Side-chain variants of a minibinder against a DUF2922 protein

The site on this DUF2922 domain-containing protein from Lactobacillaceae poses a problem of mixed chemistry: aliphatic and aromatic side chains from strands, a helix and loops lie among charged residues and exposed backbone groups. A binder has to cover the nonpolar surface while leaving the polar groups either solvated or paired.

Target sequence: MKQLQLKFHTSEGKSKTLSVNYVDQELTGDQVKSTMEKIAATKIFIKGGVHLYDVPVSAKYVERTETPLFGDDAGTETPAPTPEVPAGR

Starting binder sequence, 94 residues: SEERLMRNLNLFLQFWLHLEMLAIKYPNDKEFKRLKAEFIAAFARVGEIIQKAKPGDEKKIEKGVEELKSLIRAFAKNLPGLKFVEIYVRWISQ

Co-folded model of the target and the binder:
Amino acid sequence: MKQLQLKFHTSEGKSKTLSVNYVDQELTGDQVKSTMEKIAATKIFIKGGVHLYDVPVSAKYVERTETPLFGDDAGTETPAPTPEVPAGR
Amino acid sequence: SEERLMRNLNLFLQFWLHLEMLAIKYPNDKEFKRLKAEFIAAFARVGEIIQKAKPGDEKKIEKGVEELKSLIRAFAKNLPGLKFVEIYVRWISQ
């Protein structure tokens, strides 16, 4: 299950990420952006005079995959994967 | 403590995010809409108290936090089909 990560800029222009687990896995960018705009409009998350969730910047689904090589989980080994190299960007 | 308060507020924010995202799928459920509106209103009241907080307002803030926890439990009671709510009920009971 993927985690949804919501990136905001603070009122000082620094980045702040809000991570949410157990969410719908097929939300659209427009649906998520609309929700982030509602959060930004609250203006109640203030720390040291700084609004933490001030401007929506981006959102993404994030997933972590683990491949055990030895130990308690090694009995469920998958075939050794070929290391994936990111496409040139 | 201020650290504990911020942890509770982040939990309530995550719960609110779930409610807003779920509202996209269930726009006409009257009980969901009512409880969501109550949660948002209670969250806004707590936020205003925190923004204007003076020494001695700790009890008002604590009462607002408990109201929000009670509303999360009301979601679990009145809308048992919302399985994600059980995770939040567990967290607020710790």

All structures were computed rather than measured, and every binding outcome is a prediction drawn from a modelled interface. Each variant was ranked against the parent sequence, meaning the best design up to that step. All replacements were in the binder.

1. W16S/K25T made the modelled interaction weaker. In helix 1 of the parent sequence, W16 lay against target T42 and K25 formed a salt bridge with target D24. The variant could not be placed reliably, so loss of these contacts is only a plausible explanation, and neither replacement could be singled out.

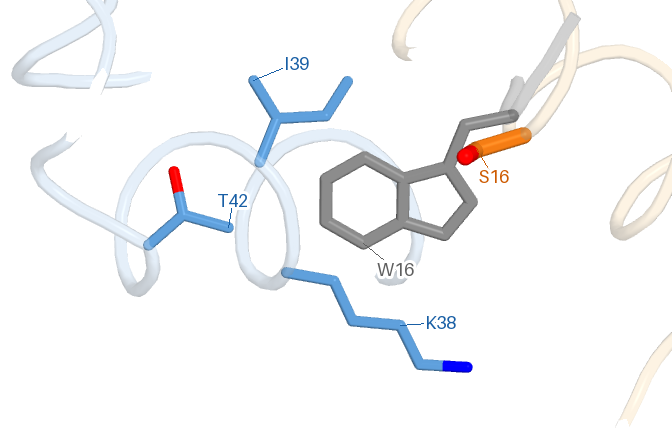
W16S beside target K38, I39 and T42, with the old side chain in gray, the new one in orange and target residues in blue. Dashes in these pictures mark polar contacts in a single prediction; only those that persist from model to model count as bonds in the text.

2. L13A/V46L was strongly favored by the calculation and became the parent sequence. Binder L13, in helix 1, had touched target L18, I39, F45 and Y53, whereas alanine reached only F45. In helix 2, L46 met target I44, where valine had had no steady partner. Binder M6 and L9 also gained contacts with target loop residues, although binder L17 lost some packing and E20 lost its salt bridge to target K38. The smaller residue may have let the helix settle while the longer one reached the loop, but their effects were not separated.

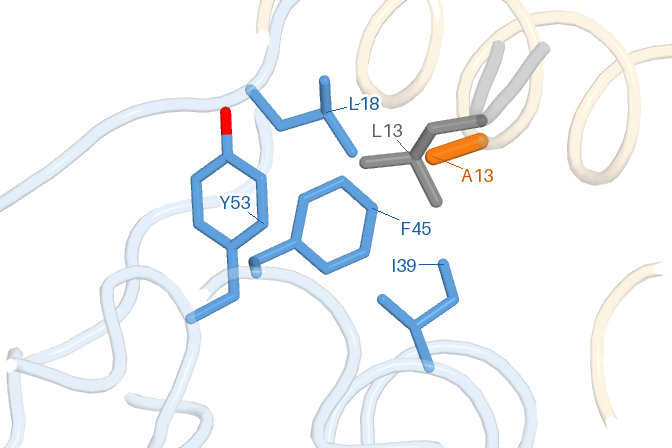
L13A with target L18, I39, F45 and Y53.

3. L17M was predicted to be helpful and was carried forward. Both side chains, in binder helix 1, contacted target L4, L6, V20 and T35. Nearby, binder A13 gained target I39, and binder N10 stopped packing against target Y53. Flexible, unbranched methionine may fit this hydrophobic patch more easily, although its unchanged partners do not explain the gain.

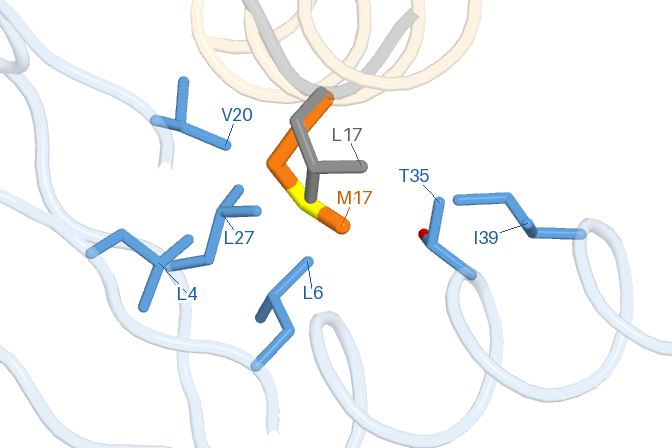
L17M among target L4, L6, V20, L27, T35 and I39.

4. For M21V/F43V, the predicted effect was negative. Binder position 21, in helix 1, kept target Q25 and L27 but lost V23. Binder position 43, in helix 2, kept target T42 but lost I44 and F45, and binder L46 also left target I44. Valine was probably too short to cover the nonpolar surface at one or both positions.

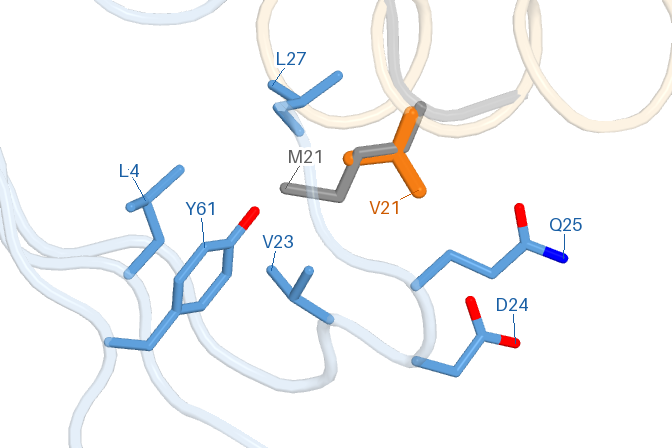
M21V near target V23, Q25 and L27.

5. M21Y was strongly disfavored by the calculation. Methionine had rested against target V23, Q25 and L27; tyrosine contacted D24, E26 and L27 instead and made a hydrogen bond to D24. Binder W16 and E20 lost packing elsewhere. Together with step 4, this suggests that the loop suits a long, pliable nonpolar chain, and that a new hydrogen bond need not compensate for a poorer fit.

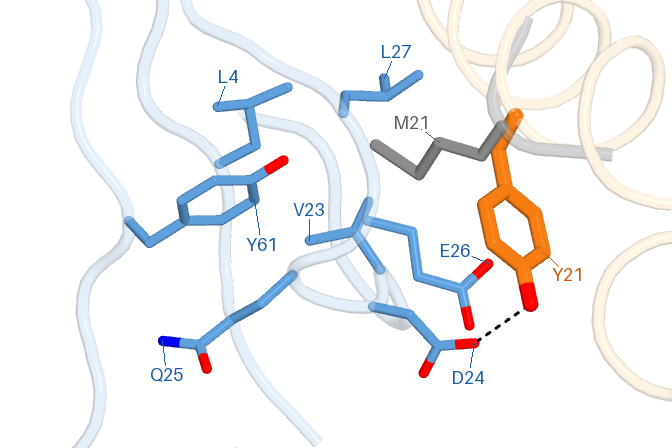
M21Y beside the target loop from V23 to L27.

6. With K25F/L46R, the modelled interaction became much weaker. Binder K25 had contacted target Q25, and binder L46 had covered target I44. No dependable binding arrangement emerged for the variant. A charge next to isoleucine could be costly, as could a phenyl ring at a polar edge, but both explanations remain conjecture.

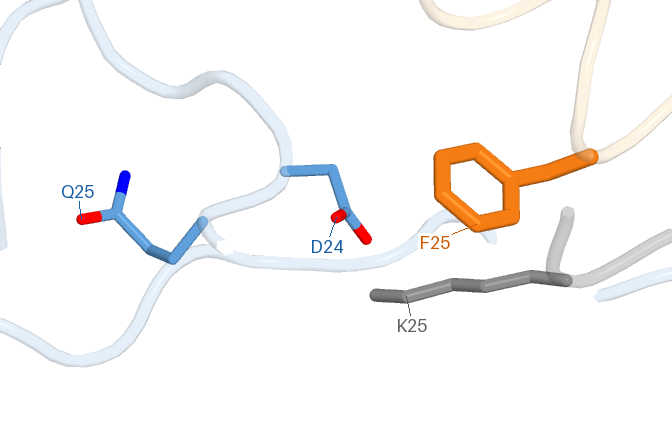
K25F with target D24 and Q25.

7. H18P had a large negative predicted effect. Histidine had packed against target V20 and V23 and hydrogen-bonded to the backbone of target N21, while proline only grazed V20. Proline also lacks the amide hydrogen needed within a helix, so distortion of binder helix 1 may have added to the loss.

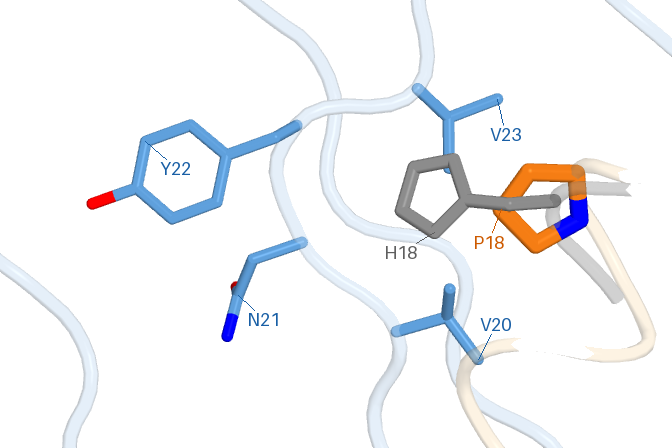
H18P alongside target V20, N21, Y22 and V23.

8. N10E/W91L strengthened the modelled interaction and gave the next parent sequence. In binder helix 1, E10 kept the hydrogen bond that asparagine had made to target Y53 and added packing against target L18 and Y53; binder Q14 also reached L18. In helix 4, W91 had touched target Y22, but leucine had no steady partner. The longer reach of glutamate is a plausible source of the gain, though it was not tested alone.

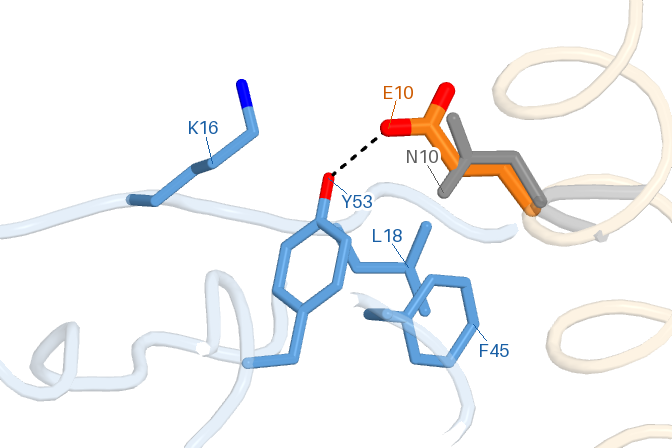
N10E with target K16, L18, F45 and Y53.

9. I50V was predicted to be harmless but offered no advantage, and the parent sequence was retained. Either residue in binder helix 2 packed against target I44, so the extra carbon of isoleucine appeared dispensable.

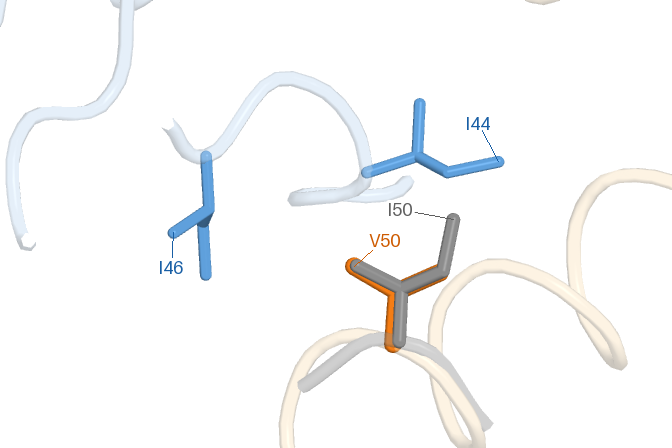
I50V near target I44 and I46.

10. E10F/Q14Y was predicted to be very harmful. Binder E10 had hydrogen-bonded to target Y53, and binder Q14 to the backbone of target S19, while both lay against target L18. The variant's placement was too uncertain to assign contacts. Bulky rings probably could not reproduce this combination of polar bonding and close packing, although either replacement might have been responsible.

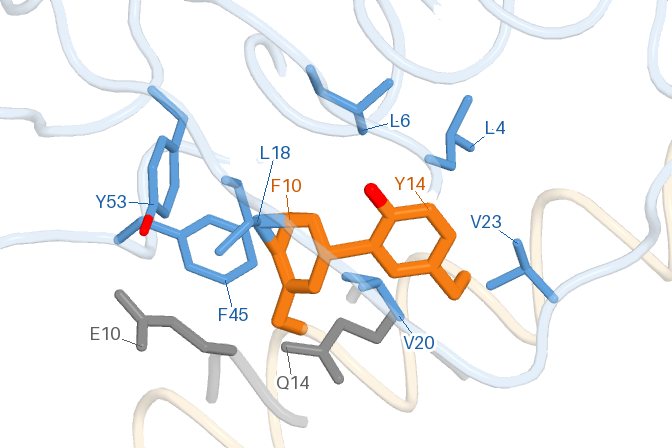
E10F and Q14Y with target residues including L18, V20, F45 and Y53.

11. H18Q/F84V left the modelled interaction about the same and was not adopted. Like histidine, glutamine touched target V20 and hydrogen-bonded to the backbone of target N21; it exchanged packing on target Y22 for a backbone hydrogen bond there. In binder helix 4, F84 had no steady contact and valine only brushed Y22. In contrast to proline, glutamine seemed able to fill the role of binder H18.

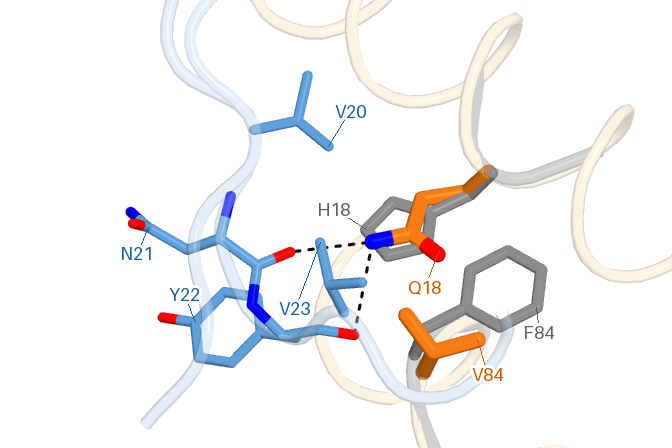
H18Q and F84V beside target V20, N21, Y22 and V23.

12. The calculation strongly disfavored W16K. Tryptophan had spanned K38, I39 and T42 on the target helix, whereas lysine contacted T35 and K38. Binder F43 also lost target T42 and F45. The broad indole ring may support neighbouring packing as well as its own, and lysine brought a like charge close to target K38.

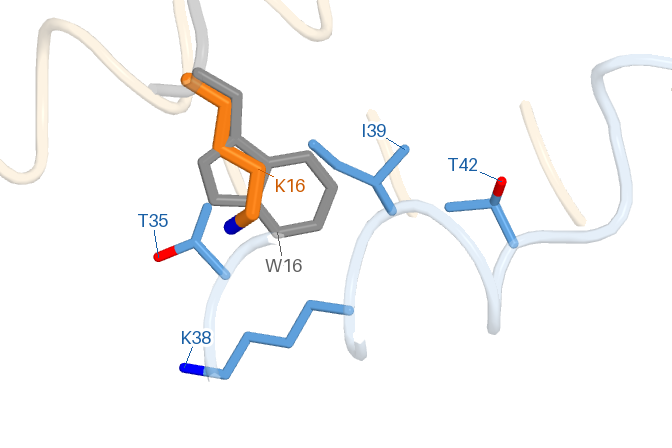
W16K facing target T35, K38, I39 and T42.

13. W16S made the modelled interaction much weaker. Serine scarcely reached target T35 and I39, in place of the ring's packing across K38, I39 and T42. Binder F43 lost target F45, and binder L46 lost target I44. Because a neutral residue also fared poorly, the missing ring explains steps 12 and 13 better than charge repulsion alone.

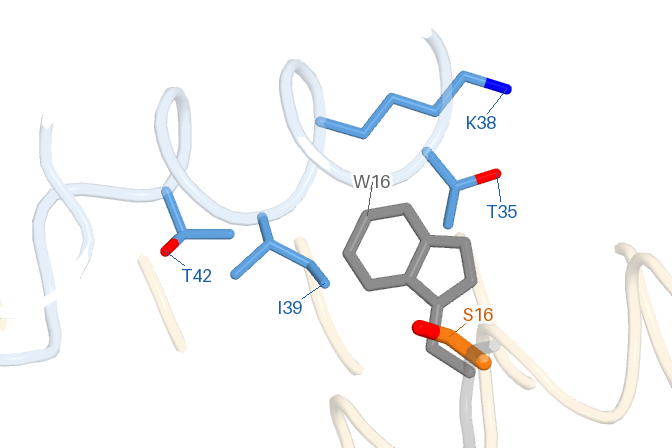
W16S facing target T35, K38, I39 and T42.

14. The predicted effect of Y88H was neutral, and the parent sequence stood. Tyrosine, in binder helix 4, had only skimmed target V20 and Y22, and histidine made no persistent contact, consistent with a peripheral position.

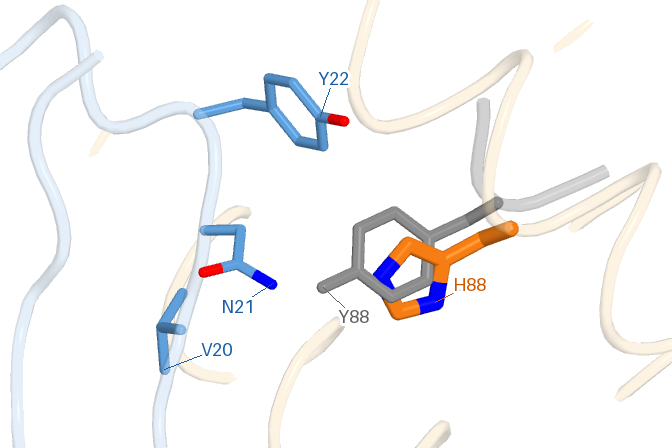
Y88H near target V20, N21 and Y22.

15. W16A/K25P was predicted to be highly harmful. Neither new residue held a steady contact, so binder position 16 gave up target K38, I39 and T42, and position 25 gave up target Q25. Binder E20 and M21 lost packing too. Removal of the indole could have sufficed, given step 13, but proline may also have disturbed helix 1.

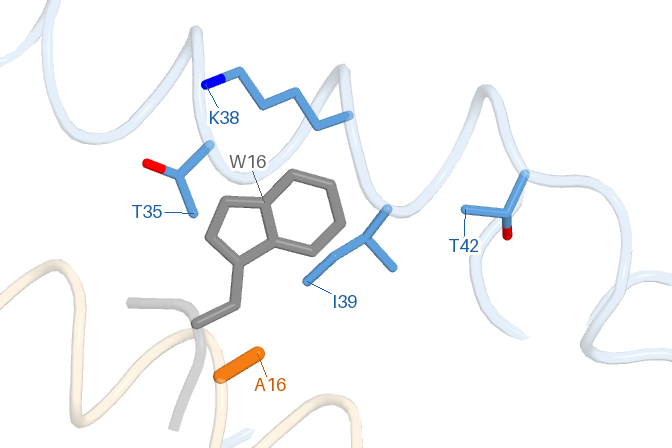
W16A with target T35, K38, I39 and T42.

16. For G47N/I87F, the predicted effect was strongly negative. Glycine in binder helix 2 had lightly touched target T42, K43 and I44, and asparagine packed against I44. In helix 4, phenylalanine kept the contact of I87 with target Y22 and added target V85. However, binder M17 lost target L4 and V20, suggesting that added bulk at one or both positions shifted helix 1 from its hydrophobic patch.

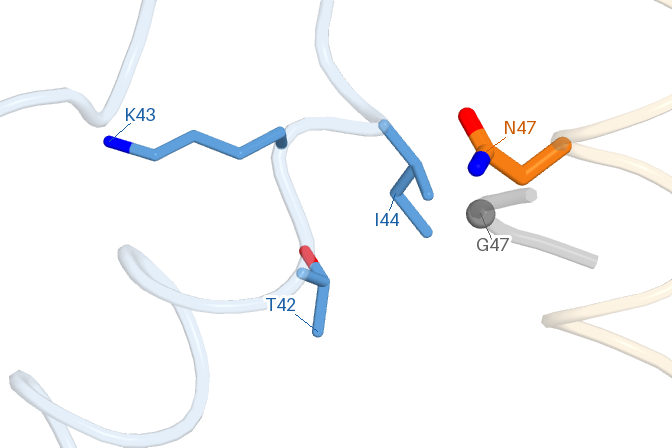
G47N beside target T42, K43 and I44.

The best design was the parent sequence from step 8, carrying N10E/L13A/L17M/V46L/W91L. Its predicted interaction was much stronger than that of the starting binder, and its interface was modelled with confidence.

Final binder sequence: SEERLMRNLELFAQFWMHLEMLAIKYPNDKEFKRLKAEFIAAFARLGEIIQKAKPGDEKKIEKGVEELKSLIRAFAKNLPGLKFVEIYVRLISQ

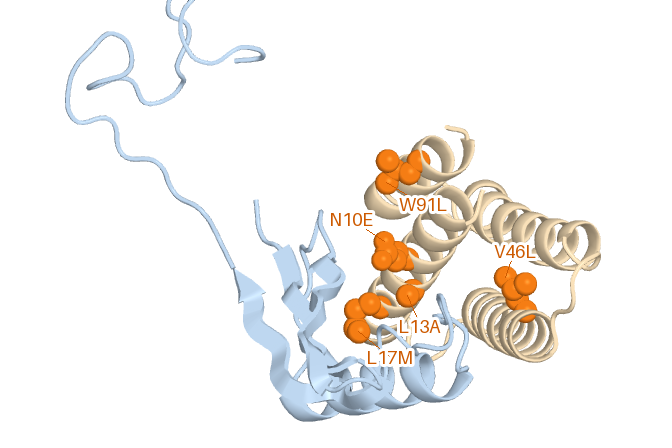
The whole final complex, with the target in pale blue, the binder in pale orange and side chains that differ from the start as orange spheres.

Overall, the predictions favored an interface carried by binder helix 1. It called for a broad aromatic residue, W16, against target K38, I39 and T42, and flexible nonpolar chains at M17, facing target L4, L6 and V20, and at M21, facing target V23 and L27. Binder positions 10, 14 and 18 suited polar side chains that both pack and hydrogen-bond, to target Y53 and the backbone of S19 and N21, respectively. Around target I44 and F45, the favored arrangement combined a small binder A13 with hydrophobic F43 and L46 from helix 2, although these positions were changed only in paired replacements. Conservative changes at binder positions 50 and 88 were tolerated. The predictions argued against small or charged residues at binder position 16, proline at 18 and tyrosine at 21. Less certainly, because the replacements came in pairs, they argued against aromatic rings at 10 and 14, valine at 21 and 43, a charge at 46 and extra bulk at 47 and 87.